The site on this target, a mobile element protein from Gammaproteobacteria, posed a mixed chemical problem. A binder had to cover small helical side chains and two tyrosines while accommodating the polar backbone of a strand and charges of both signs.

Target sequence: MRVDARASHIDYRASRGLRKDKIAALLSGQYLHYNQNIILTGATGCGKTYLTCALATQACDQHHSVRYYRLGELLDELHIGHADGSYRQQLSTLAKRKLLILDDWGMEALTARQANDLLDVMEIRYQQSSTIIASQIPTSEWYKLIPSPTIADALLDRLLHNSHRIELTGESMRKLDQSDHLA

Starting minibinder, 70 residues: MKKEVVELLEKAAEVASEENAHSMLLIRVKLAKEYFPSEEDLKFLKELVKNPSLSPKEKLQKIVEYFKKQ

Folding the sequences together gives this model.
Amino acid sequence: MRVDARASHIDYRASRGLRKDKIAALLSGQYLHYNQNIILTGATGCGKTYLTCALATQACDQHHSVRYYRLGELLDELHIGHADGSYRQQLSTLAKRKLLILDDWGMEALTARQANDLLDVMEIRYQQSSTIIASQIPTSEWYKLIPSPTIADALLDRLLHNSHRIELTGESMRKLDQSDHLA
Amino acid sequence: MKKEVVELLEKAAEVASEENAHSMLLIRVKLAKEYFPSEEDLKFLKELVKNPSLSPKEKLQKIVEYFKKQ
């Protein structure tokens, strides 16, 4: 059943808050086939960027279209798109990316316009493609960042439904380095 | 873990398409800054990213070459 799922006996790096078998399954790329999202949470330096990079690399290796944005940069581009008339084209282009990676989620609360723009992006991608969200903020705190409960409900439903959630802790990597030096 | 990071940087350079190369570069620069935070390494990355004479794929390769020599 799940006796061997105590993979802490197998993976010393389990202190990153990861199970090795779940990571291997994600790196197979099956989540892309099923248009599932991945939610990576954890502090800076905990392995979140490494895992994001590994997932992006795997998707490229399978010849999928991958686009990476820091969230603020995407929101700035969409804001400009409203002003110059390219917004709908930008949404269409984002819809065609098999994998979209949004980094630095939750660094700032969203404005109402930003939340609506992001909802448009997530709506057109919903069940059509996969999005990775990387954040230092645990999902339990995400409602506070979205200015309207109605928008928050719609947005988070699109992100979190049928998603793989990975919470990473960085404590053990620093302790492993210290242990190596103490020996 | 630094060795594993260099290996990932190398694989990323190998598999990056023209279409994906810029996104792969951005992720790699972020990864490198987290694992190699010395002022010398950060200066290298900053100047590399700004270099208008290099394509994103060429920049990815330069990152690999730089960190493999260390």

Binder helix 1 lay along the target helix carrying Y50, C53, T57 and D61, while binder helix 2 also reached the target strand from V66 to Y68. All structures and binding outcomes here were computed, not measured. Each variant was built on the working design, the best so far, and only improvements were carried forward.

## Variant 1: E19->S

With E19->S, the binder was predicted to hold the target far less firmly. Glutamate had formed a salt bridge with target R97 and a hydrogen bond to S65. Serine instead hydrogen-bonded to R97 and the V66 backbone, and the binder shifted, taking its M1, V5 and L8 off target Y50. The new bonds apparently could not repay the lost charge pairing and packing.

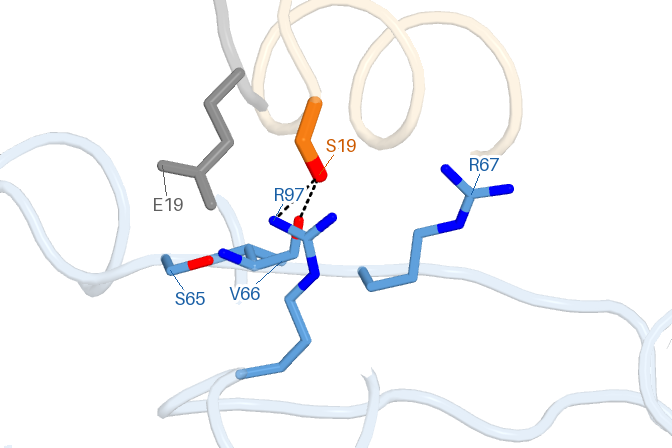
E19->S beside target S65, V66, R67 and R97, with the old side chain gray, the new one orange and target residues blue. Here and below, any dashes link polar atoms that lie close in one sampled model; the description keeps to bonds found in a majority of the models.

## Variant 2: V15->R and M24->N

Against the working design, V15->R with M24->N lowered predicted affinity. Arginine gave up valine's contact with target C60 and paired with D61, while binder K11 lost its own salt bridge there. Methionine had covered target A56, T57 and C60, whereas asparagine only grazed C60. The pair probably sacrificed nonpolar packing merely to exchange salt bridges, though neither mutation was tested alone.

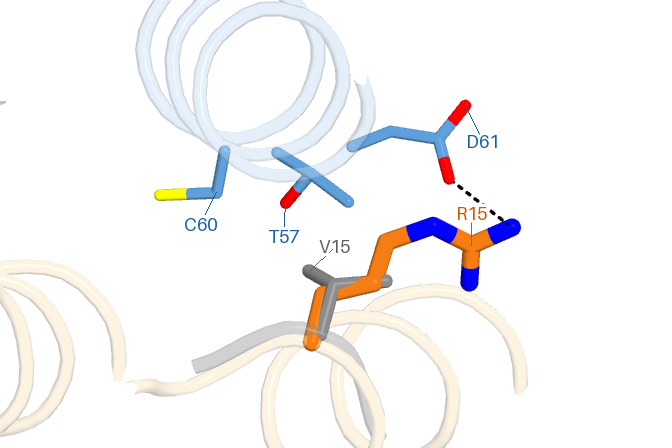
V15->R near target T57, C60 and D61.

## Variant 3: E34->S

Taken on its own, E34->S appeared to disfavor binding in the model. Glutamate, late in helix 2, had rested against target T49 and hydrogen-bonded to it. Serine can also form hydrogen bonds, but seemed too short to make this one.

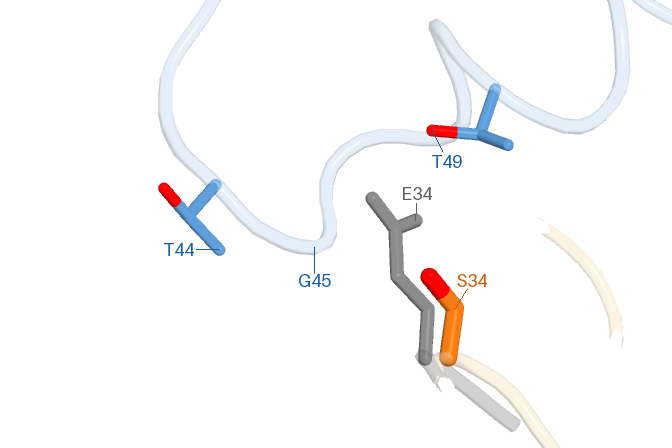
E34->S near target T44, G45 and T49.

## Variant 4: K30->R

With K30->R, the binder was expected to hold the target about as firmly, so lysine stayed. Both side chains touched target T49 and formed salt bridges with D103 and D104. Arginine added a hydrogen bond to target Y68 but approached the positive R70, and these effects may have cancelled.

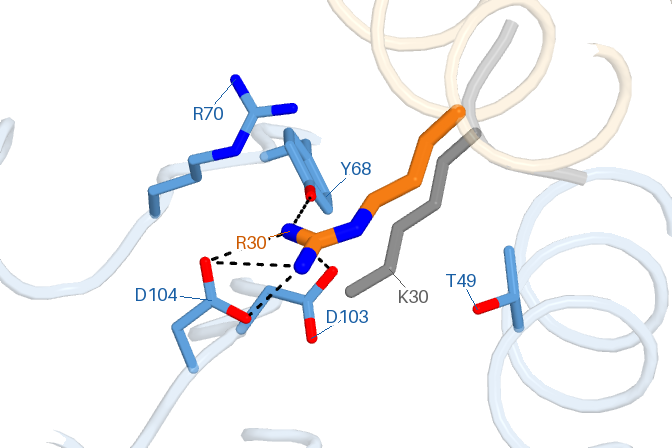
K30->R among target T49, Y68, R70, D103 and D104.

## Variant 5: M1->A and K30->T

Relative to the working design, M1->A with K30->T reduced computed affinity. Alanine lost methionine's packing against target Y50 and M173. Threonine hydrogen-bonded to target R70 but had no charge to offer D103 and D104. Either loss could have been responsible.

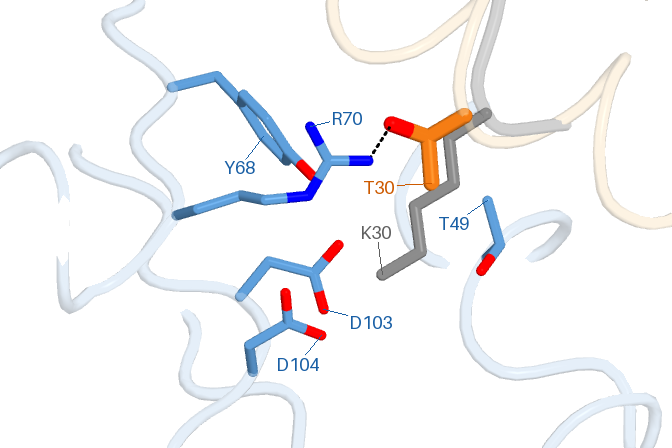
K30->T among target T49, Y68, R70, D103 and D104.

## Variant 6: M1->F

By itself, M1->F was predicted to disfavor binding. At the binder's N-terminus, phenylalanine lay against target Y50 and M173 just as methionine had, so the contacts did not explain the decline.

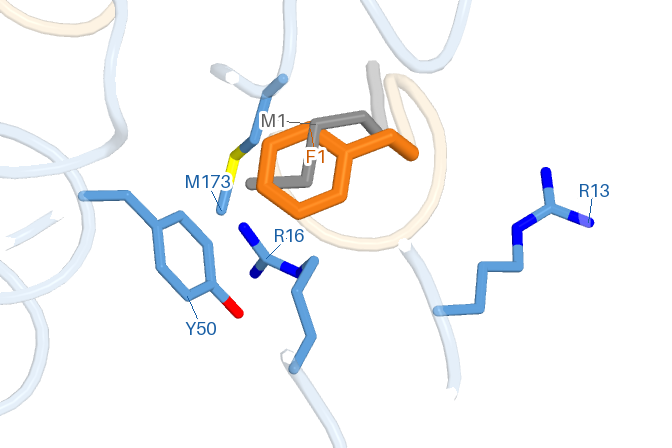
M1->F near target R13, R16, Y50 and M173.

## Variant 7: L26->I

With L26->I, the modelled binder held the target about as firmly, and leucine was retained. Both isomers leaned from helix 2 onto target Y68, suggesting that this contact was indifferent to where the side chain branched.

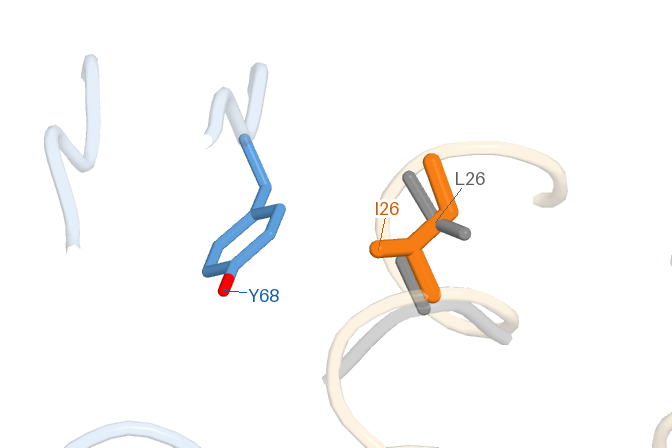
L26->I beside target Y68.

## Variant 8: S23->L

With the working design as the baseline, S23->L sharply lowered predicted affinity. Leucine still touched target R67 and Y68, but serine's hydrogen bond to the Y68 backbone disappeared. Binder N20 also lost its bonds to the target backbone at H64 and V66. A bulky side chain without a hydroxyl probably disrupted the close polar fit along the strand.

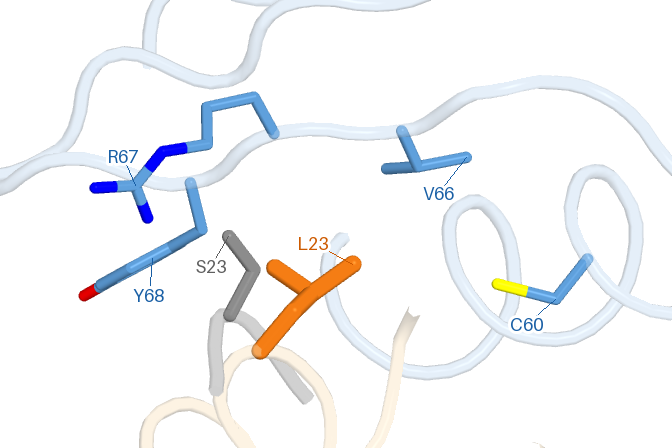
S23->L near target C60, V66, R67 and Y68.

## Variant 9: L25->F and I27->L

Taken together, L25->F and I27->L appeared to favor binding strongly in the model, and both entered the working design. Position 25 made no lasting target contact before or after, and L27 met target C53 and Y68 as isoleucine had. Binder E19 gained packing against target R97, hardly enough to explain so large a change. Leucine generally suits a helix better than isoleucine, but this variant could not apportion the credit.

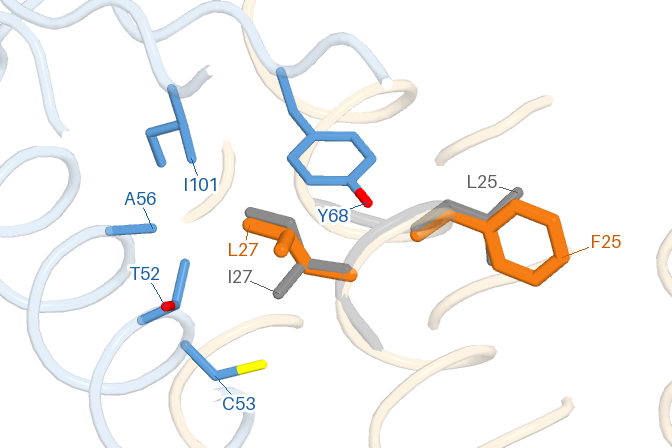
I27->L and L25->F, with target T52, C53, A56, Y68 and I101.

## Variant 10: L27->V

With L27->V, the binder was predicted to grip the target far less firmly. Valine still reached target C53 and Y68. Being smaller and branched next to the backbone, it may have filled the space between them poorly and suited the helix less.

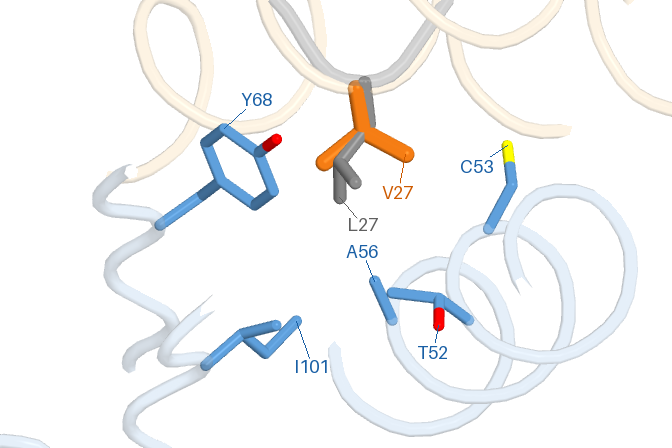
L27->V amid target T52, C53, A56, Y68 and I101.

## Variant 11: L27->N

Compared with the working design, L27->N greatly lowered computed affinity. No reliable bound arrangement emerged, so the new contacts were unknown. Asparagine resembles leucine in outline, but its polar amide was probably a poor substitute for hydrocarbon against target C53 and Y68.

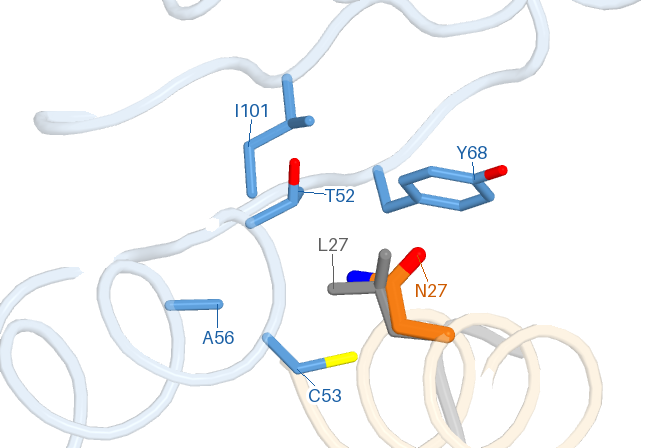
L27->N laid onto the working design's pose, amid target T52, C53, A56, Y68 and I101.

## Variant 12: E19->D and L31->F

As a pair, E19->D and L31->F were predicted to disfavor binding strongly. Aspartate kept the hydrogen bond to target S65, but its salt bridge went to R67 instead of R97. Phenylalanine retained leucine's contacts with target T49, Y50 and C53. Meanwhile, binder M1 and V5 left target Y50, and binder L8 left target T57. Either the shorter acid or the larger ring might have displaced helix 1.

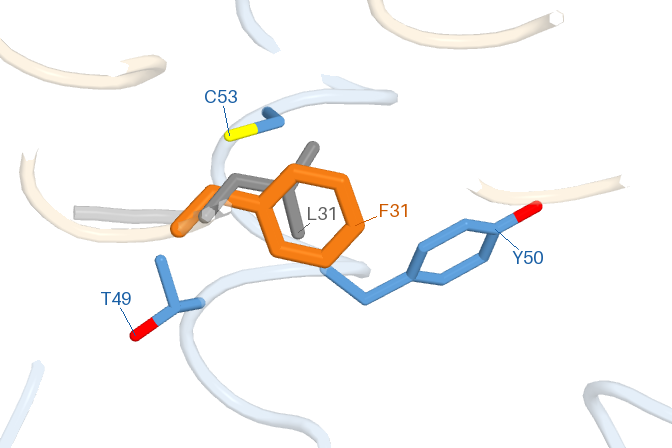
L31->F beside target T49, Y50 and C53.

## Variant 13: Y35->S

With Y35->S, the binder was expected to hold the target less firmly. Tyrosine had only brushed target Y50, and serine scarcely reached target R174. Such marginal contacts left the loss unexplained.

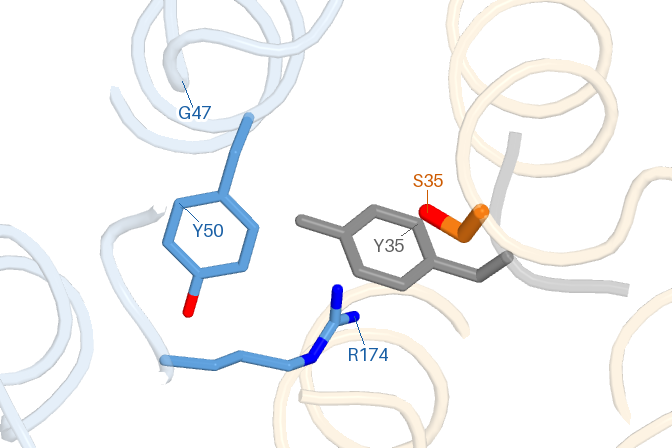
Y35->S near target G47, Y50 and R174.

## Variant 14: L27->I

Against the working design, L27->I lowered modelled affinity, although both residues contacted target C53 and Y68. Because it restored the original residue while keeping binder F25, this variant showed that leucine itself contributed. Isoleucine and valine both branch next to the backbone, so shape or helix preference probably mattered as well as hydrophobicity.

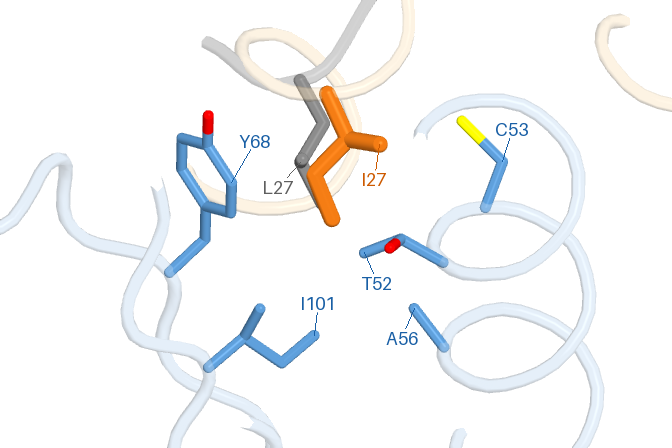
L27->I amid target T52, C53, A56, Y68 and I101.

## Variant 15: R28->T

On its own, R28->T appeared to favor binding in the prediction, and it was kept. Arginine had lain against target C53 and hydrogen-bonded to T57, whereas threonine only skimmed C53. Binder V15 gained contact with target T57, while binder L27 lost contact with C53. Removing a long, charged side chain may have let the helices settle better, though the contacts alone did not establish this.

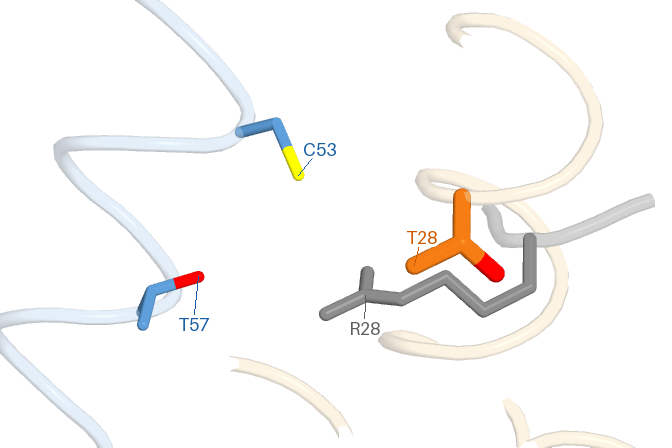
R28->T beside target C53 and T57.

## The resulting design

The best design overall carried L25->F, I27->L and R28->T. It was predicted to bind far better than the start, with a confidently modelled interface.

Final sequence: MKKEVVELLEKAAEVASEENAHSMFLLTVKLAKEYFPSEEDLKFLKELVKNPSLSPKEKLQKIVEYFKKQ

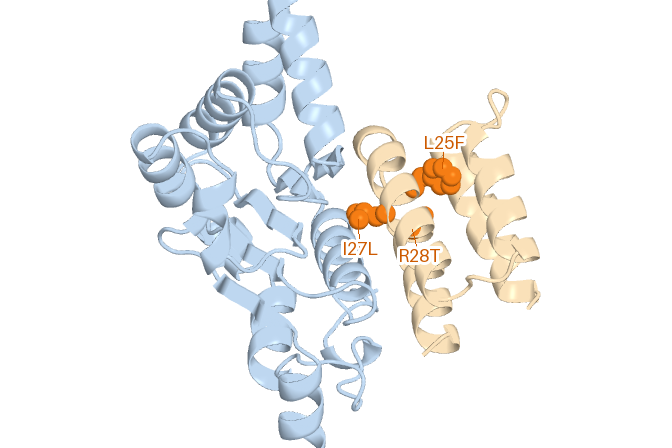
The final complex, with the target pale blue, the binder pale orange and the side chains from L25->F, I27->L and R28->T as orange spheres.

The predictions favored a nonpolar center, with binder L8, V15, M24 and L31 against the target helix and L26 and L27 against target Y68. Position 26 accepted isoleucine, but position 27 preferred leucine to isoleucine, and especially to valine or asparagine. Threonine beat arginine at 28, while the separate value of F25 remained uncertain.

Around that center, they favored a long acid at binder position 19 for target R97, small polar residues at 20 and 23 for the target backbone, lysine or arginine at 30 for target D103 and D104, and glutamate at 34 for target T49. They argued against shortening either glutamate, putting hydrophobic bulk at 23, or assuming that the binder's peripheral M1 and Y35 were free to change.